# Substitutions in a minibinder against an OmpA-like domain

The target is an OmpA-like domain-containing protein from Pseudomonadota.

Target sequence: MTKSTRNRRLRPSSCAALGAALLLAGCALPKVSTPALPPPVSAAPLPASPSGAWVWSPQIESAGSKLRSALFGSGADVSQTSDQRLWISLPADSTFAAGRSAVTPAAGAWLDQVATSLRALPRAEVQIVGPVDAKGGAALAVDRAASARDWMVMRGVPARRMAVSGQAPRGRNPGEGRLDILIGERNMP

Starting binder: DDDDFYDDNFEKFKEYFEKYSDKNQPFQFDFKRRDDDDGDDYYYRGLFYYEDGEIRVTYRRIQ

Modelled complex:
């Protein structure tokens, strides 16, 4: 039930009562109501991955700081995740040419920096999620992630540390694709 | 109501992932929540994926 767009009752709104009586024509219906995705505040905390799966070490912290600096201006986002991993997110349209899986020269330089950080984090595991675009779907997304992995393999990061996958399409939002690289250190085995 | 709306959208994306996504295709989604302390909205990007046969989620702030 997606009422929401106008669920905001703005409490104040007794409109429901009135509308039913008169404006049933619906024209005045506050169907005009609030956006489907506004505001709300959740009292409950957001869900998280199982506690303790990943650890935010000083080395991960240092890598994140260095990468944020090194990738400044690239459109990259470098953030800590709710489950204590480092998430590097690169814009698809500057990382790959449309419909292509090869990384661009600029993205190669960015991935060189990521690979340098990964070599300094020998226990880190990497999840790479490739984007779709308007010209290609799931197979392109996997190939894009694999290209990024292969680039970093050539820079000394063992392939076994990097899992690749392609992002599921988000329905009507294919243009917001990004190459996502999540880097985490598991609790010691 | 507003809190329910946020929670409903997050749960809708989770249900969509459980029902329709390939286990090998992580699903990215955006959502927002209003901070209880300052009343402002903050925007997040989340990722659902499978690991060891179980659904996992992680997210980060993107505003």

Every structure and binding effect described here is a computational prediction, not a measurement.

## D2I/N9L/R34F

For D2I/N9L/R34F, the predicted verdict is strongly destabilizing for binding relative to the starting design, our reference. Binder Asn9 lies in a loop against target Leu37, while Asp2 in the first helix and Arg34 in the first strand make no steady contact. All three become hydrophobic, and the variant cannot be placed reliably on the target. The old contacts do little to explain so large a loss.

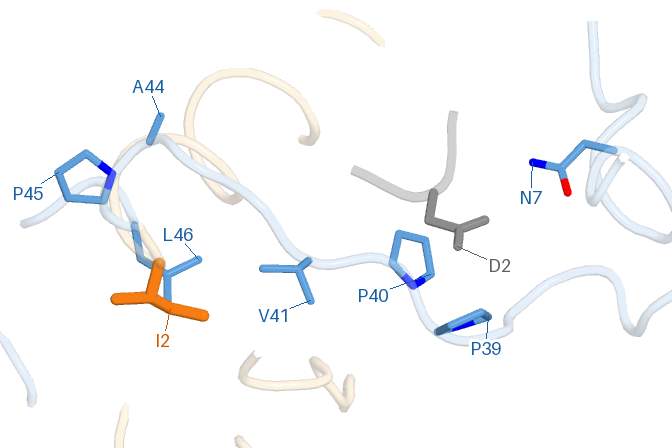
D2I near target Pro39, Pro40 and Val41, with the old side chain gray, the new one orange and target residues blue. Each close-up shows one of several predicted models, with close polar atoms joined by dashes; the text counts only contacts that most of the models share.

## R34A/L47F/Y59V

With R34A/L47F/Y59V, the binder is predicted to hold the target far more loosely. Its Tyr59, in the third strand, rests against target Leu46 and Ser82 and hydrogen-bonds to Ser82 and the Pro47 backbone. Its Leu47, in the second strand, grazes target Trp87, Gln127, Val129 and Leu182. No dependable complex emerges; valine may lack tyrosine's reach, or phenylalanine may crowd that patch.

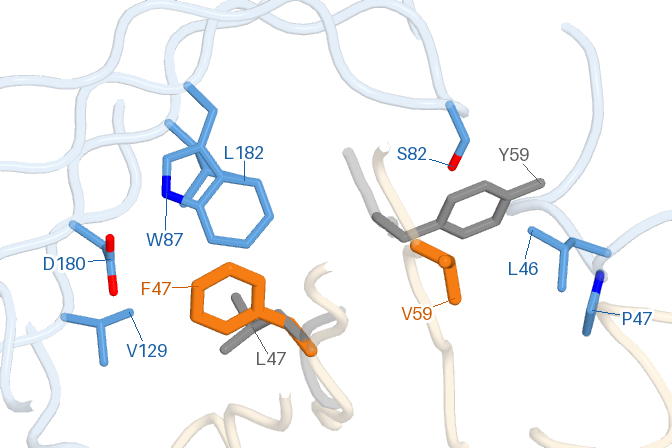
Y59V and L47F with target Leu46, Ser82, Trp87 and Leu182.

## D1E/Q25I

Under D1E/Q25I, interaction with the target is expected to be heavily disfavored. Binder Asp1 has no regular partner, whereas Gln25 sits in a loop against target Ala168. That makes the branched isoleucine the likelier cause, although the new arrangement is too uncertain to inspect.

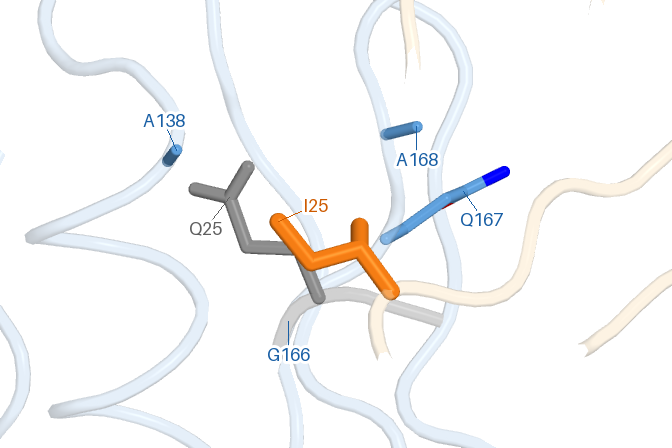
Q25I beside target Gly166, Gln167 and Ala168.

## E51L/Y59M

E51L/Y59M is one to drop, with much worse predicted binding. Leucine cannot keep the salt bridge from binder Glu51 to target Arg186, and methionine lacks the ring and hydroxyl of Tyr59. Either loss could explain why the binder finds no convincing position.

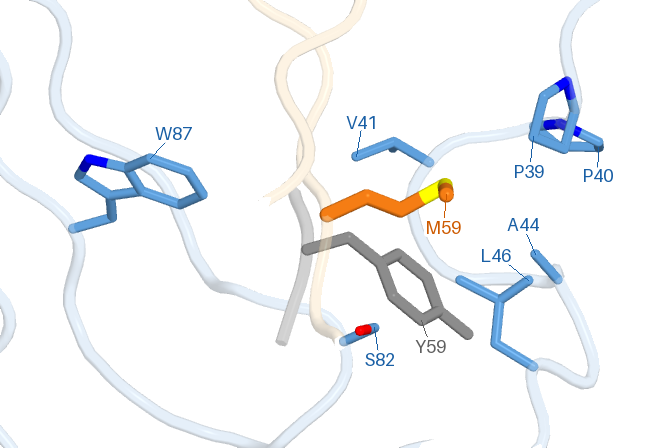
Y59M among target Leu46, Ser82 and Trp87.

## Y6F/D7E/F31L

If the binder acquires Y6F/D7E/F31L, the complex is predicted to be far less stable. In its first helix, Tyr6 only brushes target Pro38 and Asp7 has no lasting contact, while Phe31 in its first strand leans on target Leu46. A smaller leucine might loosen that packing, but there is no trustworthy structure to check.

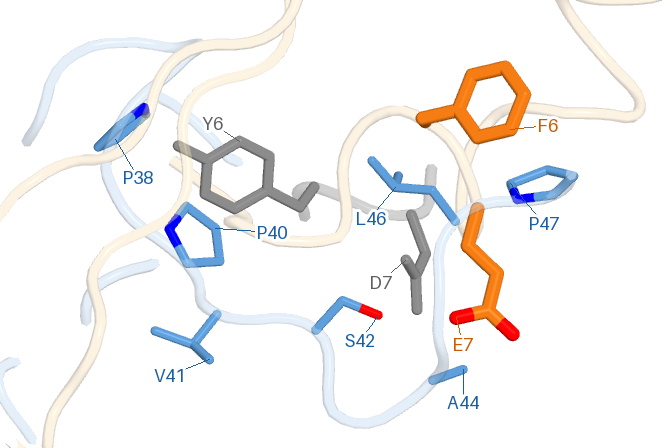
D7E and Y6F near target Pro38, Pro40 and Val41.

## P26Y/G46Y/R61H

The computed verdict on P26Y/G46Y/R61H is roughly neutral for binding. Binder Tyr26 keeps proline's contacts with target Val129, Ser165 and Ala168, adding packing on Gln127 and a backbone hydrogen bond to Gly166. The binder shifts, its Tyr46 meeting target Leu46 and its Leu47 settling on target Trp87, while His61 loses arginine's faint touch on target Ser79. The added contacts bring no clear gain, so the starting design remains the reference.

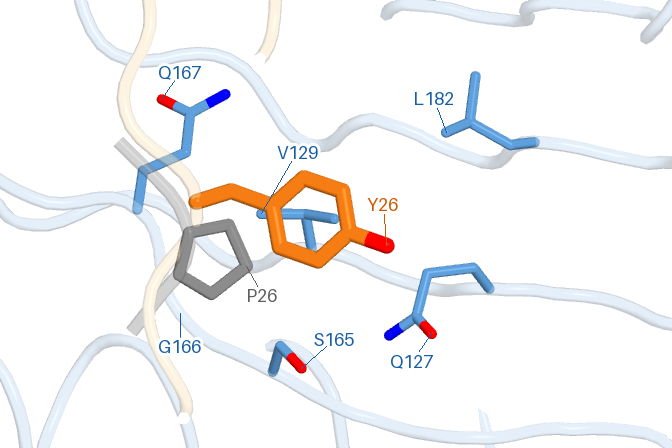
P26Y with target Gln127, Val129, Ser165 and Gly166.

## Q25E/I62L

As for Q25E/I62L, modelled binding is much looser, with no well-defined placement. Binder Ile62 makes no persistent contact, so suspicion falls on position 25, where a negative charge may sit poorly against target Ala168. The two substitutions are not tested separately.

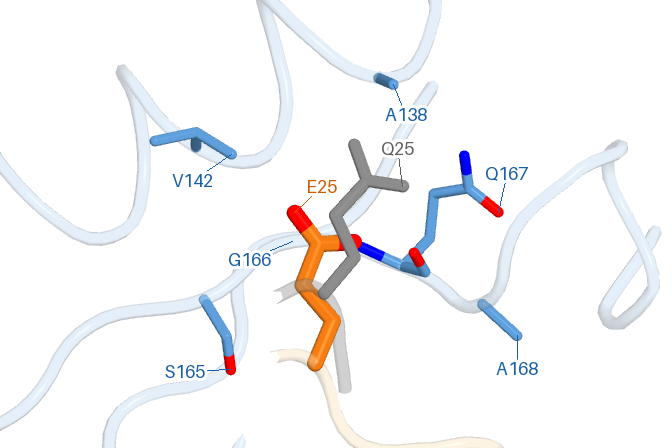
Q25E near target Ala138, Val142 and Ala168.

## Y6F/Y44V/R56Y

Under Y6F/Y44V/R56Y, the predicted interaction is strongly disfavored. In the reference, binder Tyr44 on the second strand lies against target Leu46, and Arg56 on the third against target Pro50. Valine may leave a gap and a rigid tyrosine may fit less well than arginine, though the variant's own contacts are unresolved.

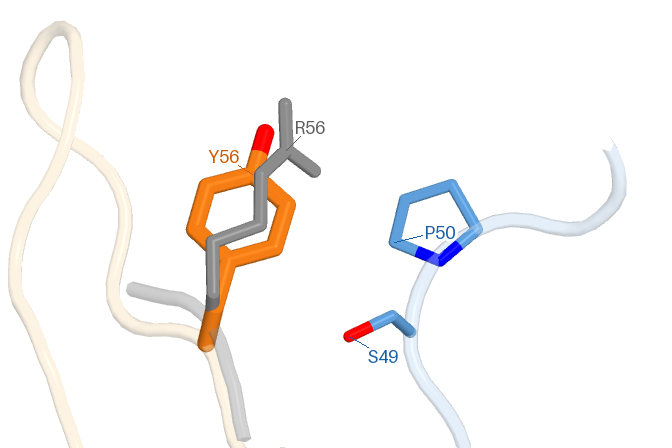
R56Y beside target Ser49 and Pro50.

## R34E/D41L/Y49H

R34E/D41L/Y49H is discarded, as it is expected to bind far worse. Of the original binder residues, only Tyr49 in the second strand engages steadily, hydrogen-bonding to target Arg85. The shorter histidine may not span that distance, but the model gives no reliable geometry.

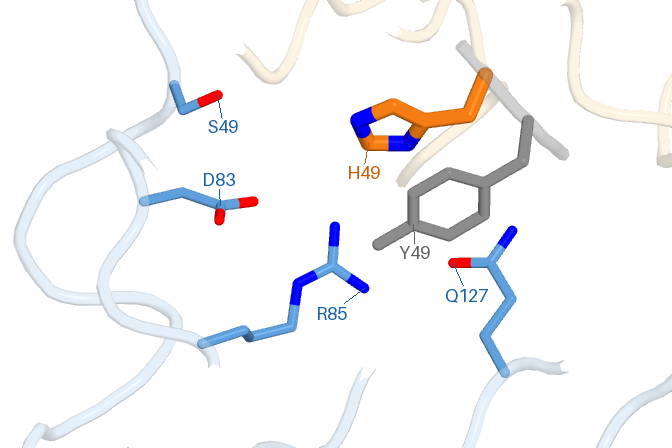
Y49H with target Asp83, Arg85 and Gln127.

## Y49E/R56L

Given Y49E/R56L, the computed complex is much less stable and poorly defined. The substitutions alter the binder's partners for target Arg85 and Pro50. Glutamate might seem a natural match for arginine, so the result hints that tyrosine's length and ring matter more than charge, unless Leu56 is responsible.

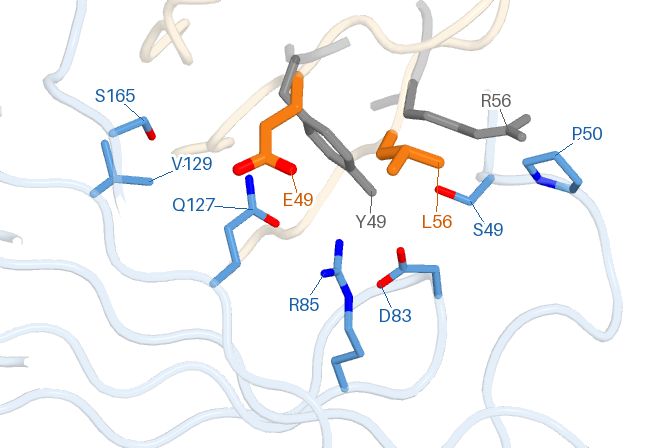
Y49E and R56L with target Pro50, Asp83 and Arg85.

## D2Q/F27R/T58S

For D2Q/F27R/T58S, the prediction is sharply destabilizing for binding, leaving the binder's position in doubt. Binder Phe27 lies against target Arg170, where an arginine could meet repulsion. Binder Thr58 hydrogen-bonds to target Thr81 and Asp83; serine keeps the hydroxyl but loses the branching that suits a strand.

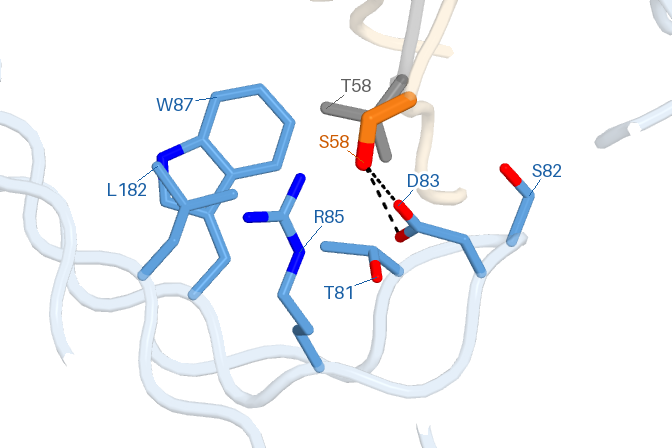
T58S beside target Thr81, Ser82 and Asp83.

## D1Y/T58N/Y59M

Carrying D1Y/T58N/Y59M, the binder is expected to attach far more loosely, and no credible arrangement appears. Its Thr58 and Tyr59 normally hold target Thr81 through Asp83 with hydrogen bonds. Each replacement of Tyr59 so far accompanies a large loss, suggesting that its side chain matters, though it never changes alone.

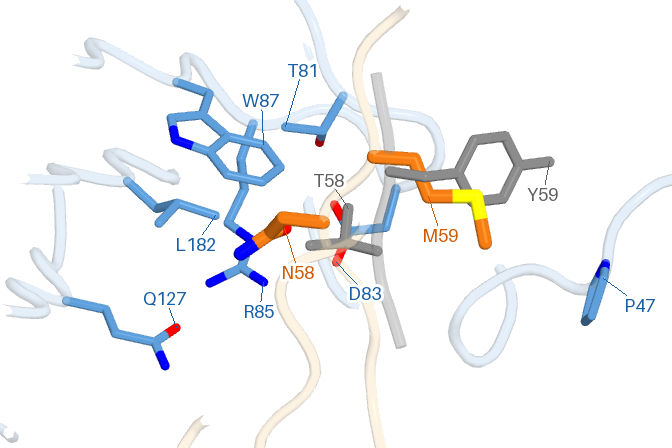
Y59M and T58N near target Pro47, Thr81 and Asp83.

## Q28T/R60K

Under Q28T/R60K, interaction with the target is predicted to be favored, and this variant becomes the reference. Binder Gln28 only skims the target, whereas Thr28, well suited to its strand, hydrogen-bonds to target Gln167. Binder Lys60 preserves arginine's salt bridge to target Asp77 and its packing on Ser79 and Trp87.

The binder also shifts, bringing its Leu47 onto target Trp87 and Leu182 and its Val57 into a backbone hydrogen bond with target Ser49. The gain may come from this overall reseating, and neither substitution can be credited alone.

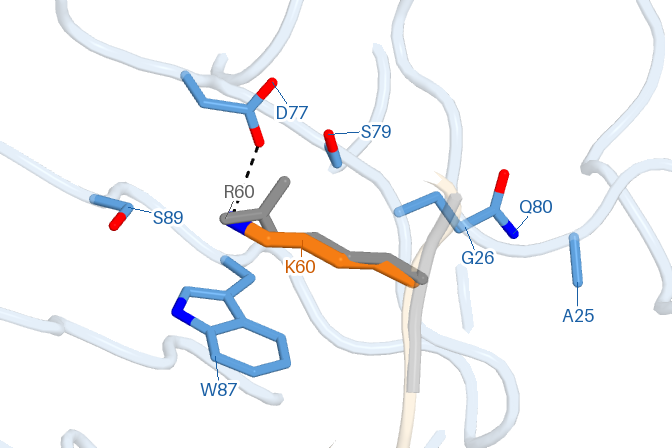
R60K with target Asp77, Ser79 and Trp87.

## F5Y/L47V

F5Y/L47V is dropped, with computed binding far below that of the new reference. Binder Phe5 has no stable contact, but Leu47 now rests on target Trp87 and Leu182. Valine is plausibly too short for this hydrophobic patch, although the variant's placement is too uncertain to confirm it.

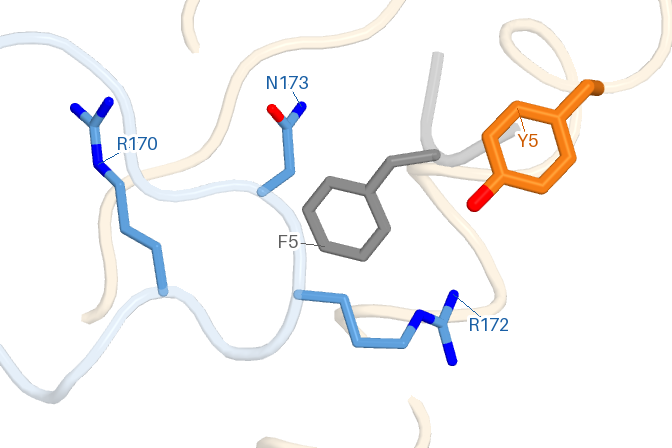
F5Y with target Arg170, Arg172 and Asn173.

## Q25M/T28D/G46W

Should the binder take on Q25M/T28D/G46W, the complex is expected to be far less stable. No clear binding mode survives. Aspartate may disturb the hydrogen bond to target Gln167, tryptophan may crowd target Trp87, and methionine alters the loop against target Ala168. Tyrosine was tolerated at binder position 46 in another combination, so bulk alone is an incomplete explanation.

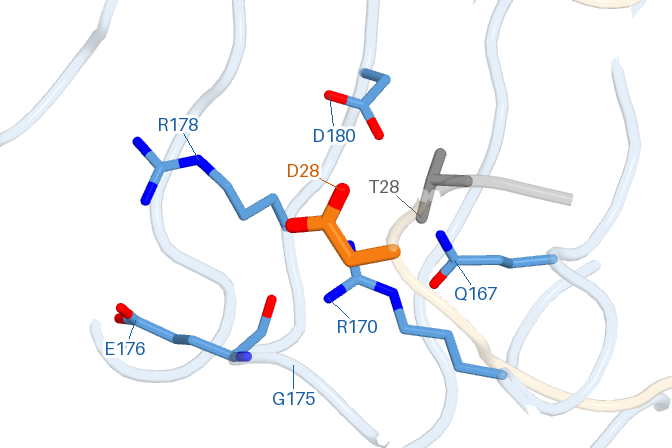
T28D among target Gln167, Arg170, Arg178 and Asp180.

## R33K/K60R

The modelled verdict on R33K/K60R is strongly destabilizing for binding, although both charges are conserved. Binder Arg33 touches target Pro39 in the reference, while Lys33 finds no steady partner. The restored Arg60 lies against target Asp77, Ser79 and Trp87 and hydrogen-bonds to Ser79, but lacks the salt bridge.

As the binder moves, its Phe10 leaves target Pro47 and its Val57 loses the backbone bond to target Ser49. Arg60 did form the salt bridge in the starting design, so its effect probably depends on context.

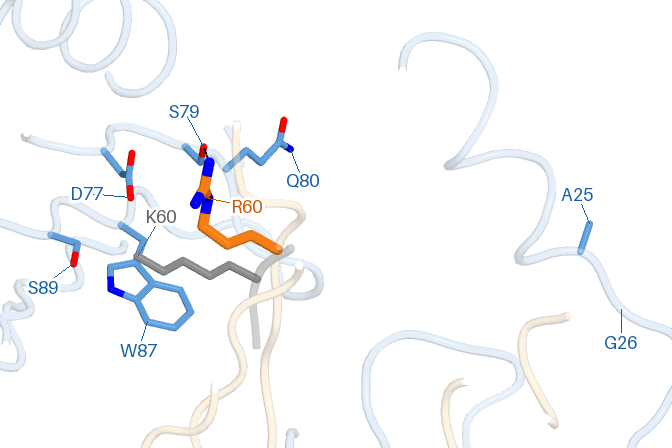
K60R beside target Asp77, Ser79 and Trp87.

## D1S/P26A/F27A

With D1S/P26A/F27A, the binder is predicted to bind more tightly, in a different pose, and becomes the reference. Its Ala26 keeps the packing on target Val129 and the backbone bond to Ala168, and adds one to Gly166, plausibly because alanine has the amide hydrogen that proline lacks. Tyr26 also made that bond without a net gain, so it is unlikely to be the whole story.

Binder Ala27 gives up phenylalanine's contact with target Arg170 and just grazes Gln167, while binder Ser1 has no steady partner. The smaller strand residues may together let the binder settle differently.

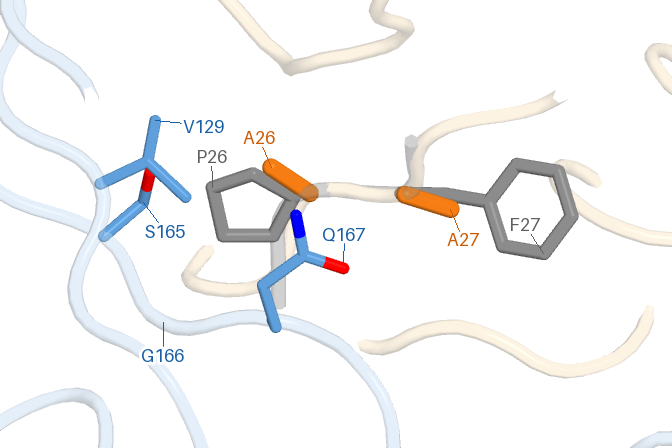
P26A and F27A with target Val129, Ser165, Gly166 and Gln167.

## The resulting design

The best design overall carries D1S/P26A/F27A/Q28T/R60K. Its interface is modelled with confidence, and its predicted binding is far better than at the start.

Final binder: SDDDFYDDNFEKFKEYFEKYSDKNQAATFDFKRRDDDDGDDYYYRGLFYYEDGEIRVTYKRIQ

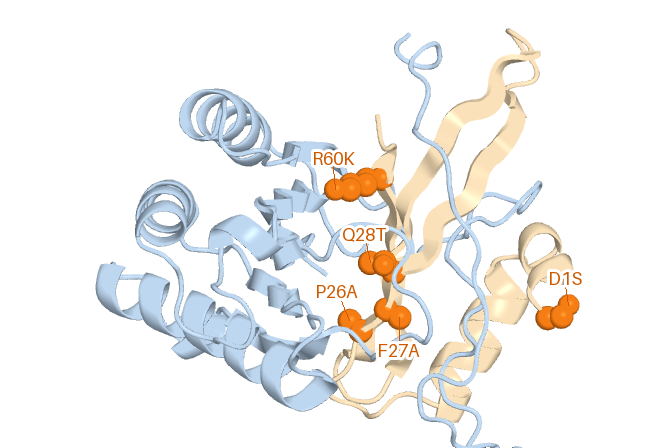
The whole final complex, with the target pale blue, the binder pale orange and side chains that differ from the start as orange spheres.

## What this target wants

The predictions favor backbone hydrogen bonding in two places: binder residues 24 and 26 with the target's Gly166 to Ala168 stretch, and binder Val57 and Tyr59 with target Ser49 and Ser82, respectively. Small side chains at binder positions 26 and 27 and threonine at 28 are favored in the combinations tried, although Thr28's bond to target Gln167 does not persist in the final model.

Packing appears to call for sizeable hydrophobic or aromatic groups: binder Leu47 on target Trp87, Val129 and Leu182, binder Phe31 and Tyr59 on target Leu46, and binder Phe10 on target Pro47. Around these, the favored polar partners are Lys60 for target Asp77, Glu51 for target Arg186, Tyr49 for target Arg85, and Thr58 for target Thr81 through Asp83.

The predictions argue against resizing binder Leu47, replacing its interface tyrosines or Gln25, removing its salt bridges, or assuming that a conservative swap is harmless. Because every variant combines substitutions, these preferences remain inferences about individual positions.